# Sequence changes in a minibinder against oxaloacetate decarboxylase

The target was the gamma subunit of oxaloacetate decarboxylase from Lactobacillales.

Target sequence: MKNYEITVNGKLYQVSVKEIDGELNKNKEKEPLKSAKSSVDQMEGVTITAPMPGRILSVKVQENQSVKAGETVCLLEAMKMENEIVAPVDGVVSQIKAQSNQSVEVGEVLILITPN

Starting binder sequence: GPPPPRRRFEVEVIDLETGEIQRVRVTLIGEFSERDYIDPARIAMYMVLNRRIDEMDIRPLDPEENQ

The predicted pose of the binder on its target:
């Protein structure tokens, strides 16, 4: 577990990051990640974000397309390498924000998927 | 080819101004060889704030100094 102090637009946050090692692919699922008292049901997508700065080579999916976990949704050129960005879960592509030849930065949202 | 590796992180974000805590899970997809957790922390801030971030400064906290 690692701790960071992050300042965003002048506001200070403390952030703890722990890697979860293991495939919890079993029937025992955890609750959705939304904590909180937020009002509610979110219909959230799972966001697919850029893991590093780079350039979108191509987008392999379209809005409303069904995808399976592990299916490549776009290609990112970064660090002189081509990286396949895949869907992390089965779902339907709800929004595509990435465009071919677009430069992106770390964490920029590329595609939203609504899980099945 | 084989599926790309996935690394999962649980990130707890504490707003030091209000004391509110949010927990999110970040999944990195693709090939990474990183020794620190800066990328998942950065991604968690985008997810928690759900907006464009113009300035973000990340400072690792050092291991404690026990004296």
């Amino acid at each position: 577990m690692k701790n960071y102090e992050i300042t965003v637009n002048g506001k200070l946050y403390q952030v703890s990051v722990k890697e979860i090692d293991g495939e919890l692919n079993k029937n025992k699922e955890k609750e959705p990640l939304k904590s909180a008292k937020s009002s509610v049901d979110q219909m959230e997508g799972v966001t697919i974000t850029a893991p590093m700065p780079g350039r979108i080579l191509s987008v392999k999916v379209q809005e409303n397309q069904s995808v399976k976990a592990g299916e490549t949704v776009c290609l990112l050129e970064a660090m002189k390498m081509e990286n396949e960005i895949v869907a992390p879960v089965d779902g339907v592509v709800s929004q595509i924000k990435a465009q071919s030849n677009q430069s992106v930065e770390v964490g920029e949202v590329l595609i939203l998927i609504t899980p099945n | 080819g084989p599926p790309p590796p996935r690394r999962r992180f649980e990130v707890e974000v504490i707003d030091l101004e209000t004391g509110e805590i949010q927990r999110v899970r970040v999944t990195l997809i693709g090939e990474f060889s990183e020794r620190d957790y800066i990328d998942p922390a950065r991604i968690a801030m985008y997810m928690v704030l759900n907006r464009r971030i113009d300035e973000m400064d990340i400072r690792p906290l050092d291991p404690e100094e026990n004296q």

All structures described here were predicted by computer, and each effect was calculated from the modelled interface rather than measured.

1. The starting binder, serving as the parent sequence, received Ile53Val, Asp57Thr and Arg59Asn. Predicted binding was about the same. Val53 still lay against target Val8, and Thr57 and Asn59, in the binder's third strand, kept their backbone hydrogen bonds to target Thr7 and Glu5. The salt bridge to that glutamate disappeared, suggesting that this strand depended more on backbone pairing than on charge. The changes were not kept.

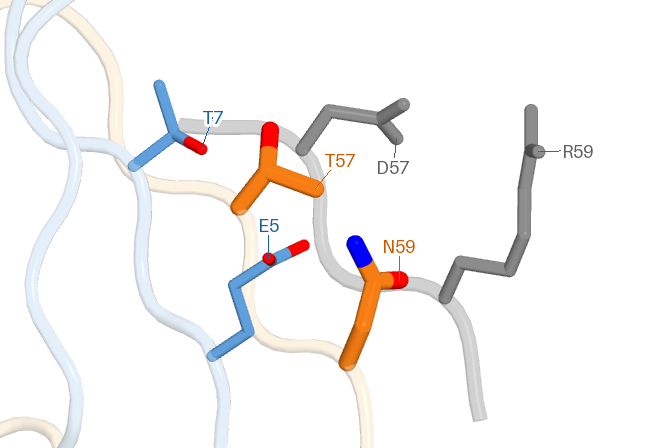
Asp57Thr and Arg59Asn beside target Glu5 and Thr7, with old side chains in gray, new ones in orange and target residues in blue. Here and below, any dashes link polar atoms that lie close in one sampled model; the text follows the consensus of the predictions, so the two can differ.

2. Arg8Trp, Ile14Asn and Ile29Phe together had a neutral predicted effect. The binder shifted, with Trp8 reaching target Gly70 and Val86, and Phe29 leaving target Pro88 for Leu75, Glu82 and Glu84. Asn14 preserved the backbone bond to target Gln14. The aromatic rings touched more of the target without net benefit, and the parent sequence stood.

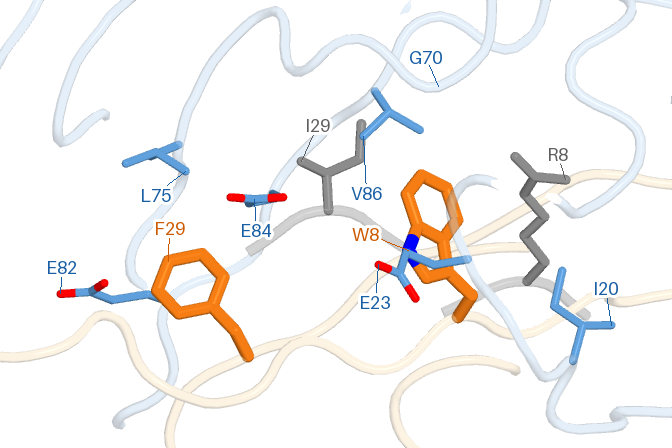
Arg8Trp and Ile29Phe among target Ile20, Gly70, Leu75, Glu82, Glu84 and Val86.

3. With Arg23Lys, Tyr46Phe and Asp54Tyr, predicted affinity hardly moved. Phe46 settled against target Pro51, Met52, Pro53 and Val106, a nonpolar patch whose edge the tyrosine had only grazed. Tyr54 kept a backbone hydrogen bond to target Asn9, while Lys23 made no lasting contact. None was carried forward.

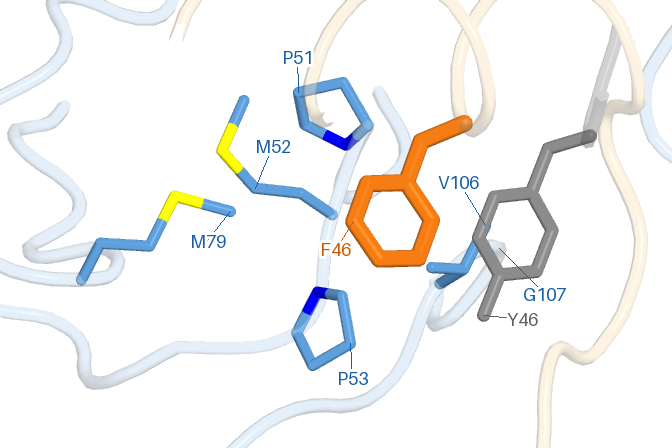
Tyr46Phe with target Pro51, Met52, Pro53 and Val106.

4. Ser33Gln, Ile38Pro and Glu55Asp left predicted binding essentially unchanged. Binder position 33 stayed clear of the target, and Pro38 rested on target Tyr4 as isoleucine had, although binder Tyr37 lost touch with that ring. Asp55 retained the bonds to target Asn9, which used the binder's backbone and so probably did not depend on side-chain length. The parent sequence was retained.

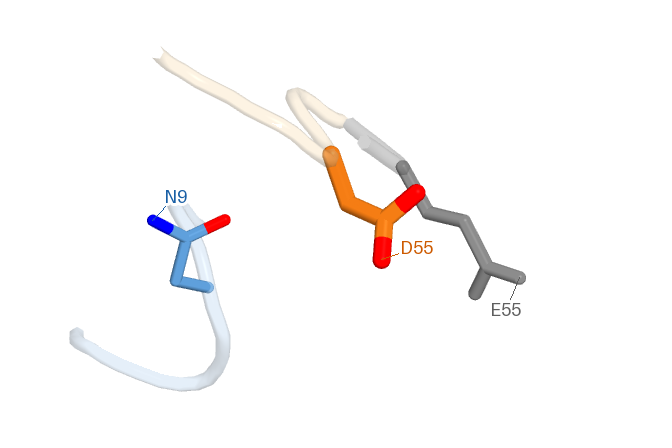
Glu55Asp next to target Asn9.

5. The predicted effect of Glu17Tyr, Met56Ile and Arg59Trp was negligible. Ile56 took over methionine's packing against target Ile6 and Val8. The aromatic replacements removed salt bridges to target Lys11 and Glu5, while binder Arg6 gained one to target Glu84. The lost bridges may have been dispensable or offset by new contacts. The variant was set aside.

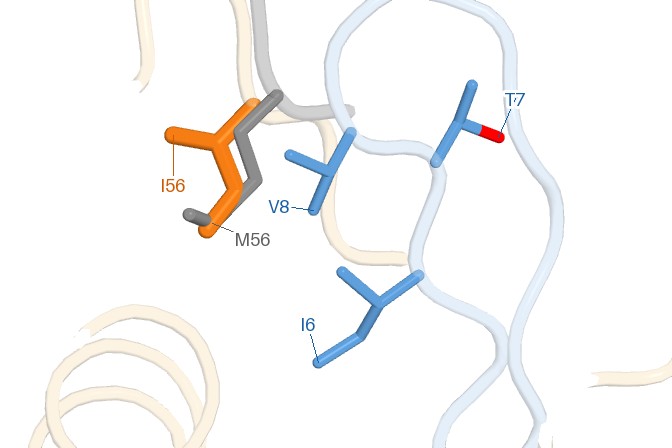
Met56Ile against target Ile6, Thr7 and Val8, with the old binder laid onto the new pose.

6. Ile43Asn, Asn50Gly and Asp57Thr made predicted binding much stronger. Ile43, in the binder's helix, had scarcely reached the target, whereas Asn43 lay against target Met79 and Met81 and hydrogen-bonded to target Asn83. In the binder's second strand, Arg25 began pairing with the backbone of target Glu84, while binder Arg6 and Arg8 formed salt bridges to target Glu82 and Glu84. Gly50 only brushed target Pro51, and Thr57 kept the existing backbone bond. A small amide at position 43 plausibly helped seat the binder on this stretch of the target, but no variant isolated it. All three changes entered the parent sequence.

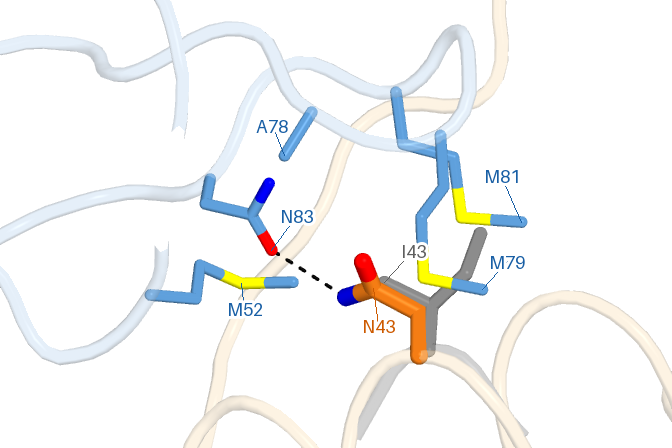
Ile43Asn near target Met79, Met81 and Asn83, with the old binder laid onto the new pose.

7. After Thr27His, Asn43Gln and Leu49Phe, predicted affinity was far lower. His27 touched target Glu84 but lost threonine's backbone bond to target Glu82, and the pairing of binder Arg25 with target Glu84 also broke. Gln43 still hydrogen-bonded to target Asn83, and Phe49 kept leucine's partners. Extra bulk at position 27 or 43 may have pried the second strand away. The changes were discarded.

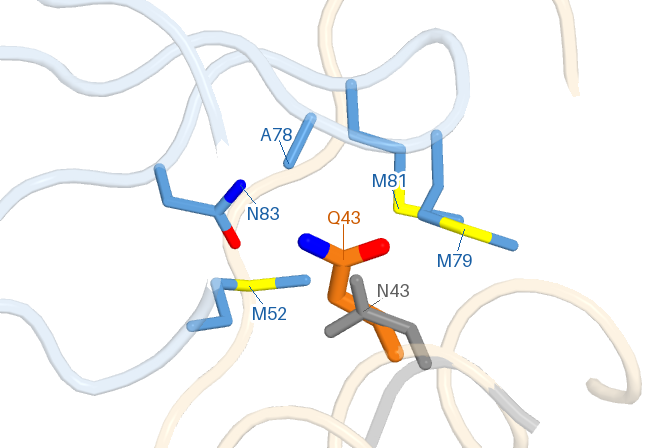
Asn43Gln with target Met52, Met81 and Asn83.

8. Leu28Tyr and Pro40Val had a positive predicted effect. Leu28 had touched target Met81, and the larger tyrosine reached target Lys80 as well. Val40 kept proline's contact with target Val17 and added target Met81. Nearby, binder Ile29 gained a backbone bond to target Lys80, and binder Met47 met target Ile85. Longer strand pairing and fuller nonpolar packing could account for the result. Both changes joined the parent sequence.

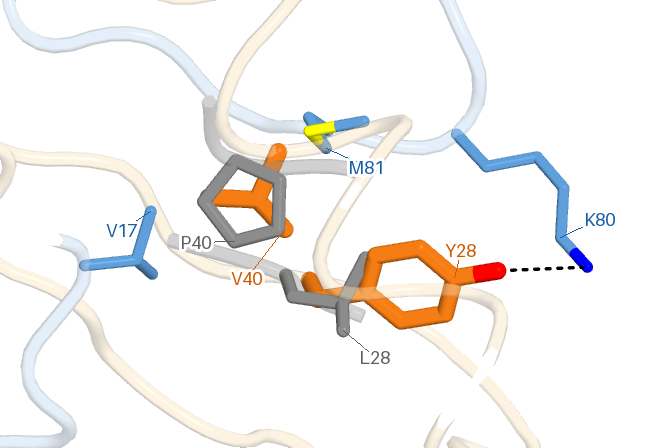
Pro40Val and Leu28Tyr beside target Val17, Lys80 and Met81.

9. Arg23Lys and Asp54Asn produced no appreciable difference in predicted affinity. Binder position 23 remained at the fringe of the interface with either basic residue. Asn54 bonded to target Asn9 through its backbone, just as aspartate had, so the negative charge appeared unnecessary. Neither change was adopted.

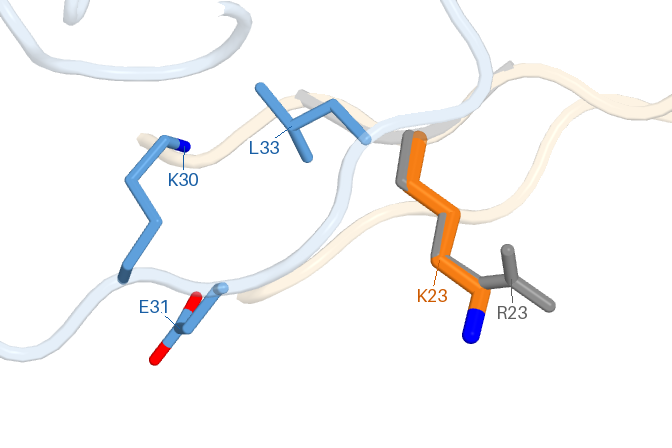
Arg23Lys near target Lys30, Glu31 and Leu33.

10. When Tyr37Ala, Val40Ile and Glu55Lys were combined, predicted binding stayed about level. Ala37 kept contact with target Lys2 but no longer reached target Val17. Ile40 covered target Val17 and Met81 as valine had, and the charge reversal at position 55 spared the backbone bonds to target Asn9. The ring of binder Tyr37 thus seemed expendable in this setting. The parent sequence stayed as it was.

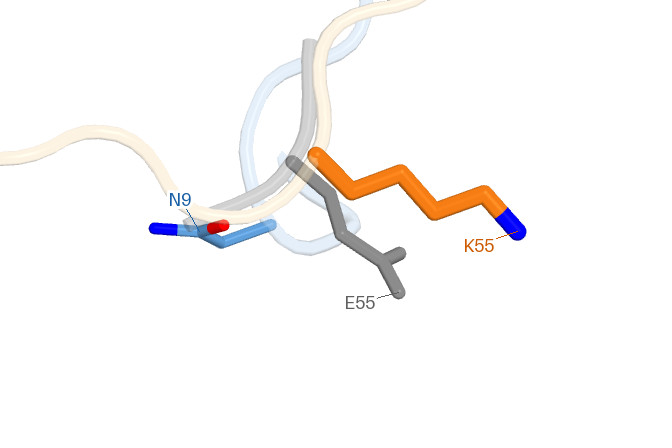
Glu55Lys alongside target Asn9.

11. Glu10Asn, Ile38Glu and Tyr46Lys gave higher predicted affinity. Each new residue kept its predecessor's partners: Asn10 paired with the backbone of target Lys18 and touched target Ile20, Glu38 lay on target Tyr4, and Lys46 lay on target Met52. Binder Glu55 even lost its bonds to target Asn9, so these contacts did not explain the gain. The three changes were carried forward together.

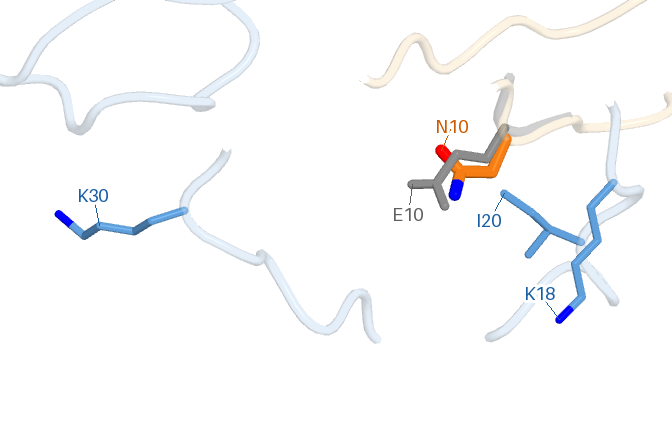
Glu10Asn with target Lys18, Ile20 and Lys30.

12. For Arg6Tyr with Leu16Met, the predicted effect was negative. Arg6 had formed a salt bridge with target Glu82, whereas the uncharged tyrosine found no stable partner. Met16 reproduced leucine's backbone bond and its packing along target Leu12, Tyr13 and Gln14. The lost charge pair was therefore the likelier cause, although neither change was tested alone. Both were dropped.

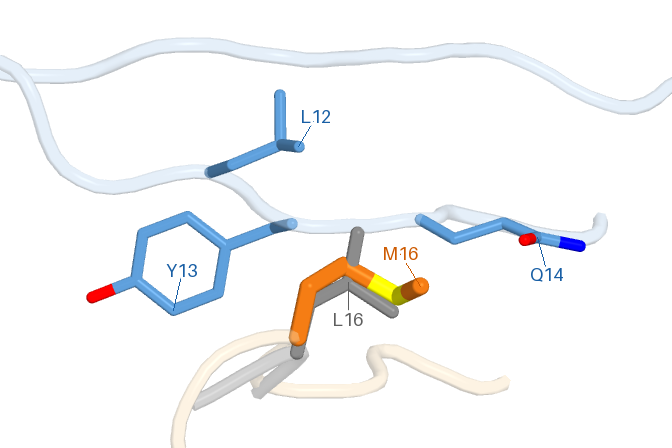
Leu16Met against target Leu12, Tyr13 and Gln14.

13. Phe9Asp, Glu34Trp and Tyr37Ile led to far weaker predicted binding. Phe9 had spanned target Val17 and Glu19, but aspartate touched only the valine, placing a negative charge by a nonpolar side chain and near an acidic one. Trp34 gave up glutamate's salt bridge to target Lys2. Ile37 kept tyrosine's partners and added target Tyr4, so the other two changes offered the readier explanation. The variant was rejected.

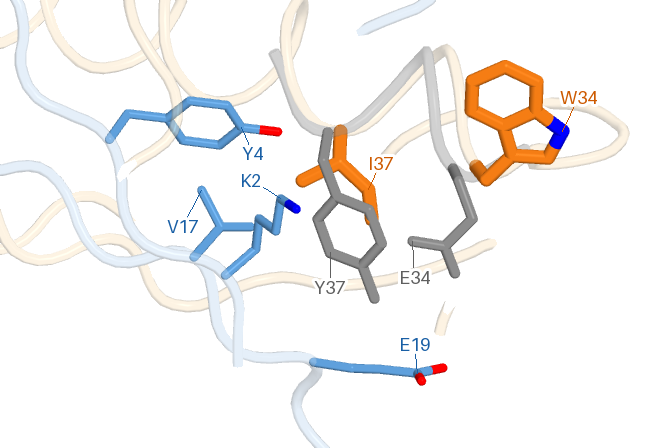
Tyr37Ile and Glu34Trp among target Lys2, Tyr4, Val17 and Glu19.

14. A trial of Tyr37Trp, Arg51Trp and Pro60Ile returned lower predicted affinity. Trp37 still touched target Lys2 and Val17, Ile60 still touched target Tyr4, and Trp51 rested on target Val106, which arginine had only skimmed. The contacts gave no clear reason for the decline, and the parent sequence was kept.

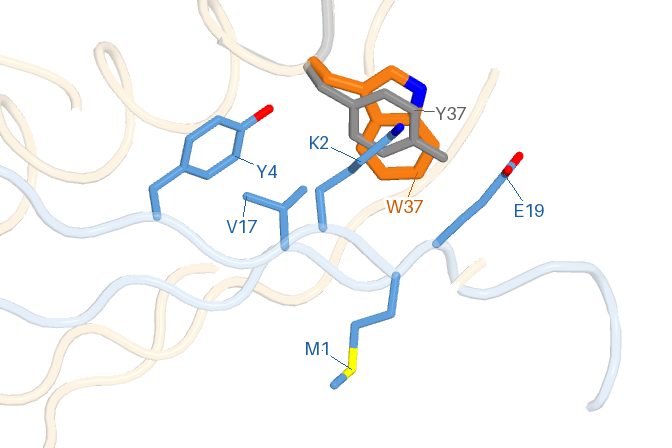
Tyr37Trp beside target Lys2, Tyr4 and Val17.

15. Val40Asp, Glu55Ala and Asp62Asn had a strongly negative predicted effect. The variant could not be placed reliably on the target, so its contacts were unknown. In the parent sequence, Val40 lay on target Val17, Asp62 hydrogen-bonded to target Asn3, and Glu55 was peripheral. Since position 40 had accommodated nonpolar proline, valine and isoleucine, burying a charge there was a plausible cause, though Asp62Asn may have contributed. None of the changes was kept.

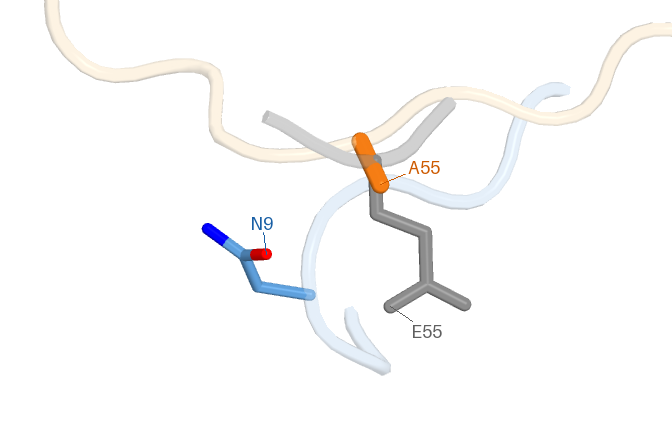
Glu55Ala near target Asn9, with the variant laid onto the earlier design's pose.

16. With Asn10Glu, Ile29Arg and Tyr37Ile, predicted binding was weaker. Arg29 kept the backbone bond to target Lys80 and added salt bridges to target Glu77 and Glu82, and Ile37 again reached target Tyr4. However, binder Glu34 lost its bridge to target Lys2. Glu10 made the same contacts as asparagine but undid part of trial 11, which hinted at a preference for the neutral amide without establishing it. The parent sequence was retained.

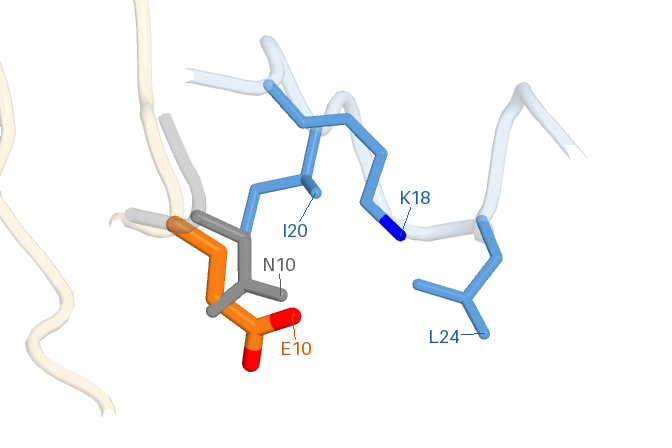
Asn10Glu with target Lys18, Ile20 and Leu24.

The best design overall came from trial 11, and its predicted binding was far stronger than that of the starting binder. It carried Glu10Asn, Leu28Tyr, Ile38Glu, Pro40Val, Ile43Asn, Tyr46Lys, Asn50Gly and Asp57Thr.

Final binder sequence: GPPPPRRRFNVEVIDLETGEIQRVRVTYIGEFSERDYEDVARNAMKMVLGRRIDEMTIRPLDPEENQ

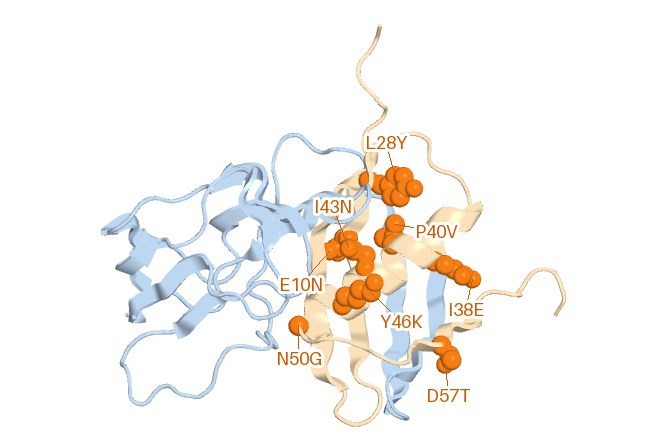
The whole final complex, with the target in pale blue, the binder in pale orange and side chains that differ from the start as orange spheres.

The predictions favored a binder that paired its backbone with three stretches of the target. Binder residues 8 to 16 ran along target Ile20 to Leu12, binder residues 57 to 61 along target Thr7 to Asn3, and binder residues 25 to 29 along target Glu84 to Lys80. The last pairing grew in two trials with stronger predicted binding and broke in one where it was far weaker.

Among binder side chains, the predictions favored nonpolar Phe9 and valine or isoleucine at position 40 over target Val17. They also favored Thr27, Tyr28 and the compact amide of Asn43 beside target Lys80 to Asn83. Complementary charges completed the preferred arrangement, with binder Arg6 and Arg8 facing target Glu82 and Glu84, and binder Glu34 facing target Lys2.

They disfavored combinations that put aspartate at binder position 9 or 40, enlarged positions 27 and 43, or removed the salt bridges of positions 6 and 34. Extra aromatic bulk or new salt bridges brought no dependable predicted gain. Because every trial combined changes, these preferences for individual residues remained inferences.